Interviewer: The target is Protein preY, a eukaryotic mitochondrial protein, or possibly one domain of it: MVKGGGLMKQVVFNKSLLQYLACPLSKEPLRYCEKSQELVSDAIGVAYPIIDGIPCLKPMRGRIIDSSKAEPSSAK

The starting binder is an antibody Fv: VH: QVQLQQSGAELVRPGTSVKVSCKASGYDFAASRMEWIKQRPGQGLEWIGVIHAALDYINYNEKFRVKATLTADKSSSTAYMQLSSLTSDDSAVYFCARYPFDYWGQGTLVTVSA VL: DIVMTQAAPSVPVTPGESVSISCRSSKSLQYSDDPAYLFWFLQRPGQSPQVLIYRTTTRASGVPDRFSGSGSGTAFTLRISRVEAEDVGVYYCMQGTESPFTFGSGTRLEIK

Predicted complex (target, then binder):
């Protein structure tokens, strides 16, 4: 597979750390999604970003997985 | 043991409102998300919307945005769905289910009759 | 909205046989996540739906291994080996990839 752009070295998340991590909201184990560079809480459908190999496990950093589509006015 | 207990059947008149409750036990409701689903008798399933208590996030299927209002009371671990301006098309069984749909309430039959 | 199509409204089966139930989406369910957020449910008469499979291939707790899911992109299959009488009911697929979540119309499994 041909990569676009120049050569870059990526800092890769150390998968051995998964056993020490939990979702900050659900407290359940997280699943590593390598393609999107996220840790996913399947219990609540929230994905947390991994930036430069470092998981960002703050509740405010959670992306709601099913909200990727443009969302209509949501609050009532 | 996770359990979702819904309020009982409702027989209501057109043009009124009804509020269905879904009481959660056996898990941390405040850190979870609750889905609402409609099933008309003998027919398929429609997703109404979601309330994500931990993130103060509510999202509706556009079809139900005016019809349904989702709320939650964390202190009682109870989710609510209010249906407004009822018509015969709103007659259905309504379910609550926690994401990822591994536990469902028993369903609440709402019957709208003139 | 993503349309989920279950082309067969019913599938007859003899107990002990294997059966496959198909589901297609109008749009690829492979986004940034792998596997796709594709669910299978069984609804027995008079009961609430029960999840069998989530994320295309993952069996829910307590679901026998004779239930298996497969597929990718727009085409998905639930396979039931050695069908038992308790397996009768309506099987629904659902996509949980984007809002609104949408269900297939259901496939009724009937004993011959």

How does it sit?

Designer: The structures and outcomes here all come from a computational model, so they are plausible but untested. Numbering is sequential along each chain, with H: for heavy, L: for light and no prefix for the target.

The heavy chain covers a largely hydrophobic patch. H:A54 and H:L55 rest on L25, H:L55 and H:Y57 on I64, and H:Y99 lies across A43, I44 and G45. H:R33 touches I44 and forms a salt bridge with D66, which L:S99 and L:F101 also contact. L:Y37 leans on I65 and hydrogen-bonds to R31. L:R55 pairs with D42, though it sits against the like-charged R31.

Interviewer: The first step is L:S99N in CDR-L3, where the serine's backbone hydrogen-bonds to that of D66. Is this a gain-of-affinity replacement?

Designer: No, it reduces predicted affinity, and the model cannot place the binder reliably. Asparagine could make the same backbone bond, so its larger side chain may fit poorly here.

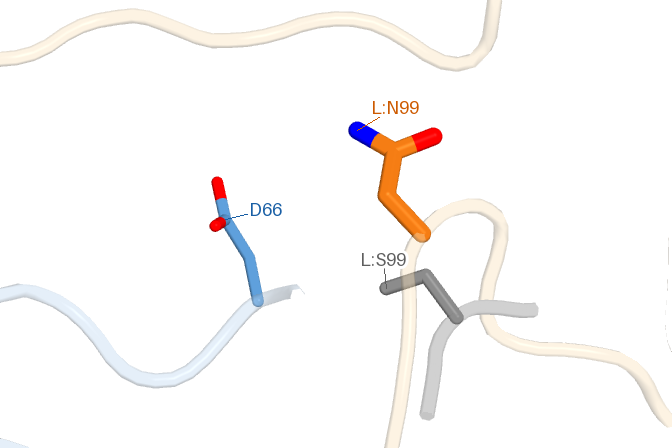
L:S99N beside D66, with the old side chain in gray, the new one in orange and target residues in blue. Dashes in these pictures mark polar contacts in a single prediction; the description keeps to bonds found in a majority of the models.

Interviewer: H:A31 in CDR-H1 just grazes L25, S26 and I44. What is the impact of H:A31S?

Designer: Predicted binding strength decreases sharply, with no dependable pose. A hydroxyl may be unwelcome beside leucine and isoleucine, though such faint contacts hardly explain so large a drop.

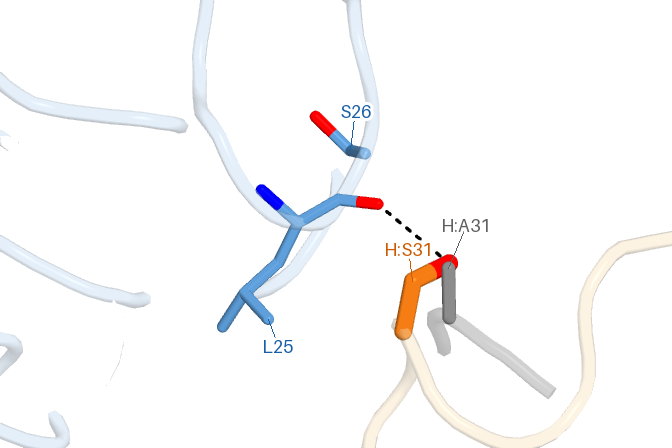
H:A31S with target residues L25 and S26.

Interviewer: H:Y99 in CDR-H3 covers A43 through G45, and L:F101 in CDR-L3 rests against D66. How does binding shift, if at all, with H:Y99A/L:F101L?

Designer: It is predicted to shift far downward, and the pose becomes uncertain. Alanine cannot cover the surface a tyrosine ring does, which is a plausible cause, but this step cannot separate the two replacements.

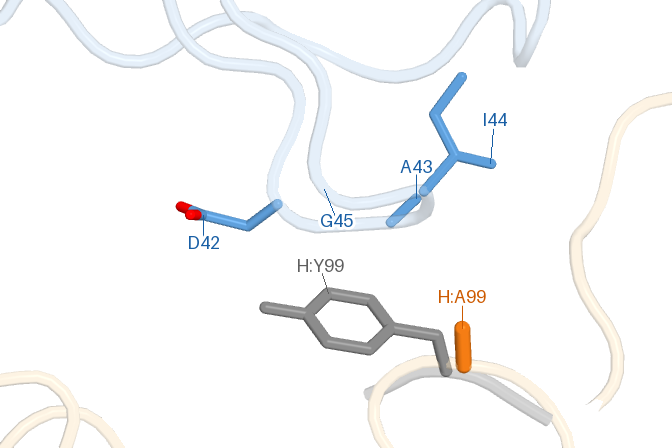
H:Y99A laid onto the earlier design's pose, with D42, A43, I44 and G45.

Interviewer: L:T97 in CDR-L3 brushes I65 and D66. Does L:T97F gain affinity?

Designer: No, modelled affinity falls, and no clear binding mode emerges. The ring may be too bulky for this part of the loop.

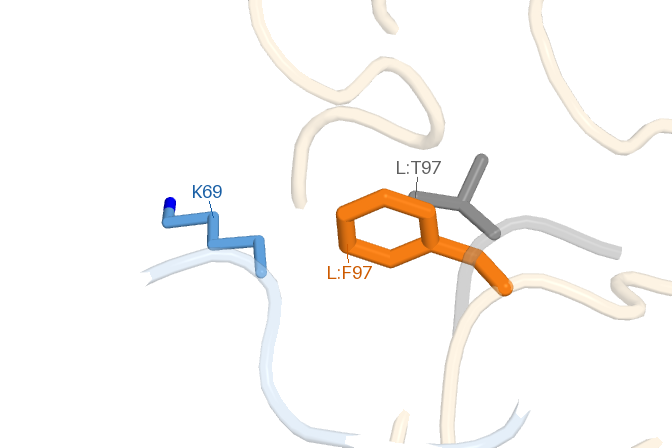
L:T97F with target residue K69.

Interviewer: L:D34 in CDR-L1 makes slight contact with R31 and C33. What does L:D34A do to binding strength?

Designer: It decreases greatly in the prediction, again without a trustworthy pose. The aspartate may offset the positive charge around R31 or shape its own loop. None of the replacements so far is kept.

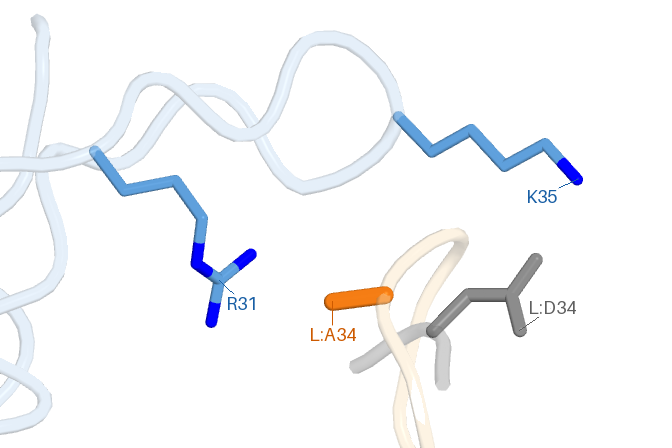
L:D34A with target residues R31 and K35.

Interviewer: Back to L:T97 and its light touch on I65 and D66. Which way does binding move with L:T97I?

Designer: It shifts far upward in the model, and this becomes the incumbent, our running best. Isoleucine itself still only brushes those residues, but the pose moves. L:Y31 now hydrogen-bonds to E38 and R63 and lies against I65, while L:Y37 loses its packing with I65 and L:R55 its packing with D42. The benefit looks indirect. Unlike phenylalanine, isoleucine keeps threonine's branching near the backbone, and its added hydrophobicity may help seat the light-chain loops.

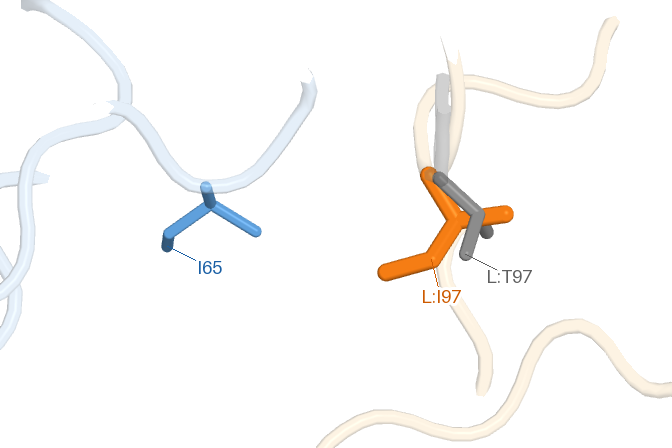
L:T97I with target residue I65.

Interviewer: On that incumbent, L:F101 still meets D66. Is L:F101L alone a gain-of-affinity replacement?

Designer: No, predicted affinity is essentially unchanged, and the incumbent stays. Leucine keeps the contact, so the ring seems dispensable. H:A54 gains contact with L25, while L:S99 loses some hydrogen bonding to D66. This casts suspicion on H:Y99A in the earlier pair, although the background differs.

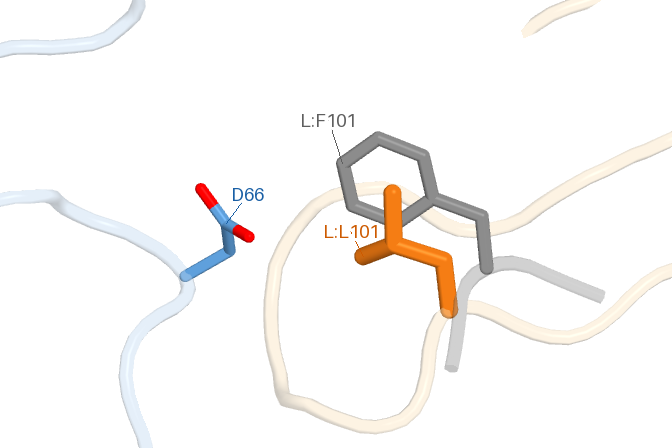
L:F101L with target residue D66.

Interviewer: L:S32 in CDR-L1 sits against C33 and hydrogen-bonds to the side chain and backbone of S36. What is the impact of L:S32G?

Designer: Computed binding strength decreases steeply, with no settled pose, so serine stays. Glycine removes the whole side chain and frees the backbone, which may loosen the loop.

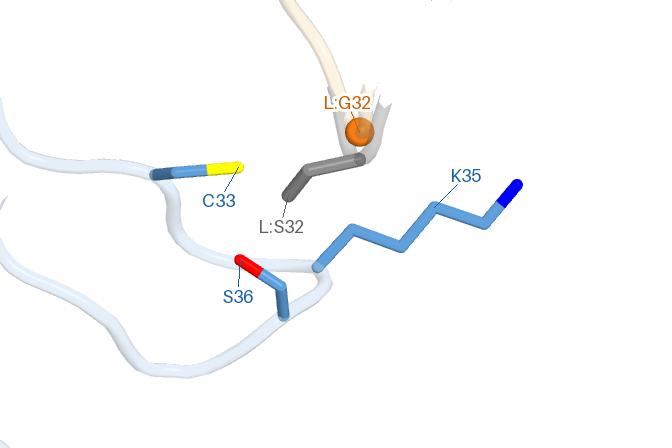
L:S32G with target residues C33, K35 and S36.

Interviewer: H:A53 in CDR-H2 has no lasting target contact, and L:F101 touches D66. How does binding shift with H:A53L/L:F101L?

Designer: It is predicted to shift upward, and both replacements enter the incumbent. H:L53 makes no steady contact either, and L:L101 stays on D66. H:H52 gains a hydrogen bond to the I44 backbone, H:A54 settles on L25, and L:S99 again gives up some bonding to D66. Since L:F101L alone is neutral, H:A53L probably makes the difference, alone or in combination, perhaps by positioning its neighbor H:H52.

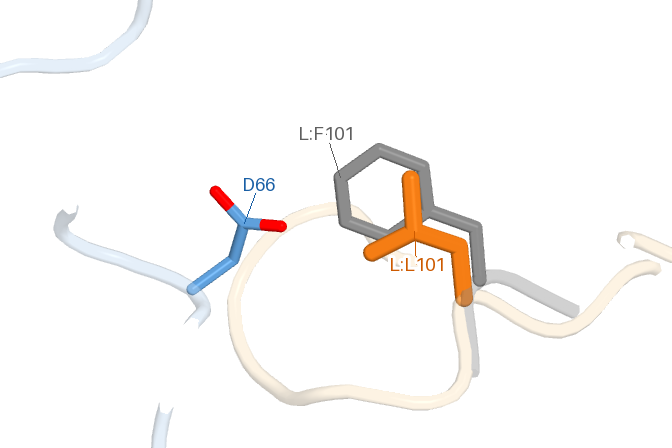
L:F101L with target residue D66.

Interviewer: Besides that bond to the I44 backbone, H:H52 lies against I44 and I64. Does H:H52F gain affinity?

Designer: Yes, predicted affinity improves, giving a new incumbent. Phenylalanine gives up the hydrogen bond but touches L25 as well as I44 and I64. Elsewhere H:A31 closes on L25, H:Y57 reaches S67, and L:R55 moves its packing from R31 to D42. A nonpolar ring probably suits these three aliphatic side chains better than polar histidine does.

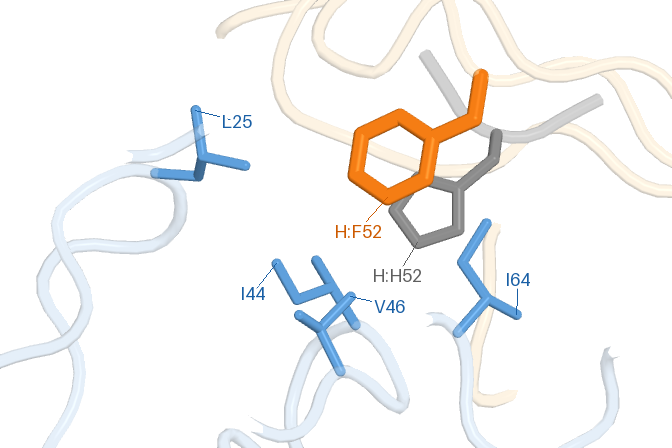
H:H52F with target residues L25, I44, V46 and I64.

Interviewer: L:G96 in CDR-L3 only skims D66. What is the impact of L:G96A?

Designer: Modelled binding strength is practically unaffected, and glycine stays. Alanine skims D66 too, so the methyl seems to fit without adding anything.

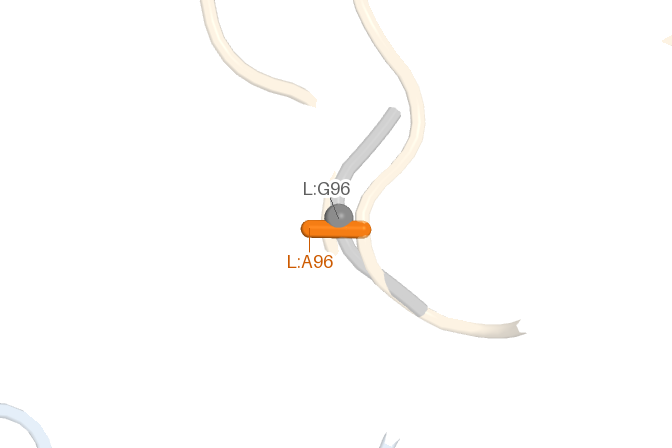
L:G96A, with no target residue close enough to be drawn.

Interviewer: L:Y31 bonds to E38 and R63 and leans on I65, while L:S32 contacts C33 and bonds to S36. How does binding shift with L:Y31F/L:S32A?

Designer: It doesn't shift appreciably in the prediction, so the incumbent stands. Both hydroxyls go, along with their hydrogen bonds. L:F31 nestles against C33, V40 and I65, L:A32 grazes C33, K35 and S36, and H:L55 picks up P59. New hydrophobic contact may repay the lost bonds. It also suggests that glycine's trouble at L:S32 goes beyond the missing hydroxyl, though alanine is seen only in this pair.

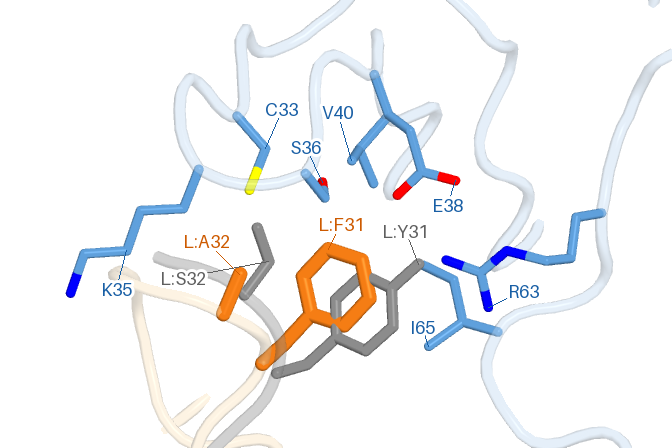
L:Y31F/L:S32A with target residues C33, K35, S36, E38, V40, R63 and I65.

Interviewer: H:Y57 in CDR-H2 lies over I64 and S67. Is H:Y57T a gain-of-affinity replacement?

Designer: No, it greatly reduces predicted affinity and is dropped. Threonine touches E71 instead, and H:D56 and H:I58 form backbone hydrogen bonds with S73 and E71, respectively. Meanwhile H:A31 loses L25, and L:Y37 loses both R31 and a contact with I65 that it had regained. New bonds to the target's tail apparently cannot replace a ring over I64 and those other contacts.

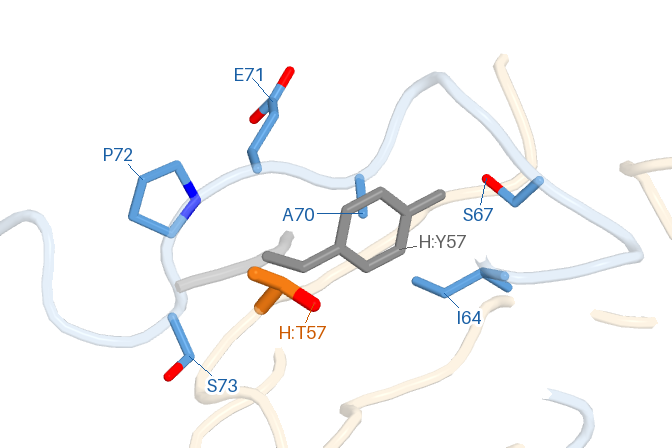
H:Y57T with target residues I64, S67, A70, E71, P72 and S73.

Interviewer: L:E98 in CDR-L3 hardly reaches D66. What does L:E98Y do to binding strength?

Designer: It is about the same in the model, so glutamate stays. Tyrosine rests on K69 and A70, L:I2 touches A70, L:K27 bonds to the A70 backbone, and H:L55 meets P59. The tail may be too flexible for contacts there to pay off.

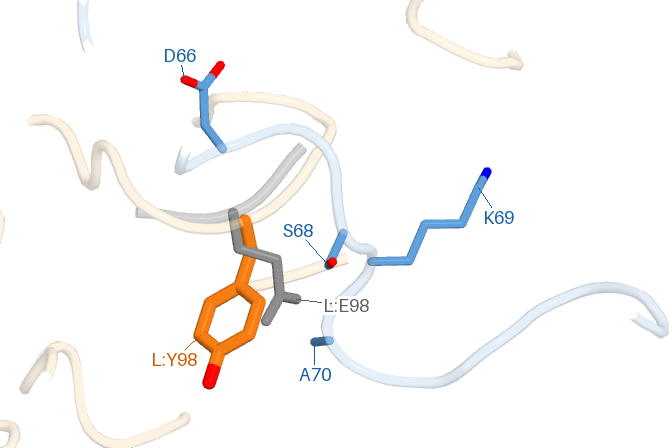
L:E98Y with target residues D66, S68, K69 and A70.

Interviewer: L:Y37 in CDR-L1 hydrogen-bonds to R31 and presses on I65. How does binding shift with L:Y37F?

Designer: It doesn't shift noticeably in the prediction, and tyrosine stays. Phenylalanine keeps I65 and loses the bond to R31, which suggests the hydroxyl contributes little.

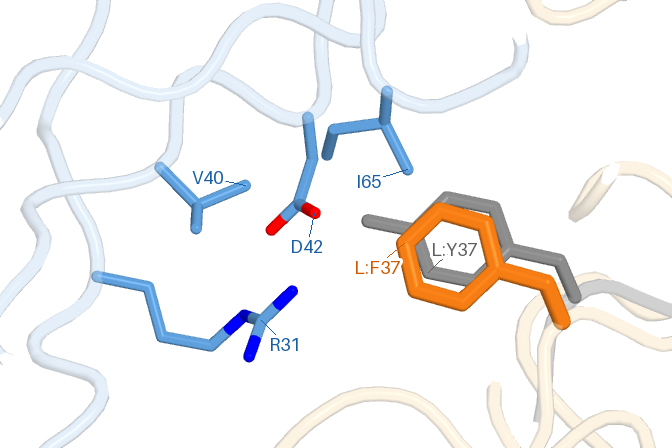
L:Y37F with target residues R31, V40, D42 and I65.

Interviewer: Which design is best overall?

Designer: The one carrying H:H52F/H:A53L/L:T97I/L:F101L. It is predicted to bind far better than the start, with a confidently modelled interface. Its sequence is: VH: QVQLQQSGAELVRPGTSVKVSCKASGYDFAASRMEWIKQRPGQGLEWIGVIFLALDYINYNEKFRVKATLTADKSSSTAYMQLSSLTSDDSAVYFCARYPFDYWGQGTLVTVSA VL: DIVMTQAAPSVPVTPGESVSISCRSSKSLQYSDDPAYLFWFLQRPGQSPQVLIYRTTTRASGVPDRFSGSGSGTAFTLRISRVEAEDVGVYYCMQGIESPLTFGSGTRLEIK

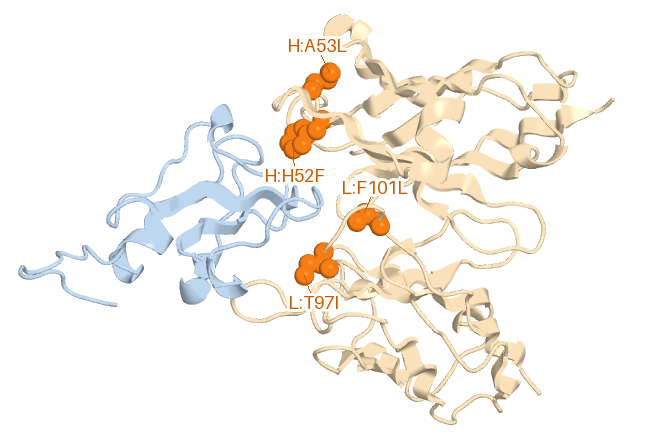
The final complex, with the target in pale blue, the binder in pale orange and side chains that differ from the start as orange spheres.

Interviewer: What does this target want from a binder?

Designer: The predictions favor nonpolar cover over L25, I44 and I64: phenylalanine at H:52, a small alanine at H:31, and the rings of H:Y57 and probably H:Y99. On the light-chain side they favor aromatics against I65 at L:31 and L:37, whose hydroxyls appear optional. Isoleucine at L:97, and probably leucine at H:53, seem to help indirectly, while L:101 accepts leucine or phenylalanine.

The best design also keeps salt bridges from H:R33 to D66 and from L:R55 to D42, though no step probes them. The predictions argue against shrinking those heavy-chain tyrosines, putting serine at H:31, asparagine at L:99, phenylalanine at L:97 or glycine at L:32, and removing the aspartate at L:34. Extra contacts with the tail from K69 onward bring no predicted gain.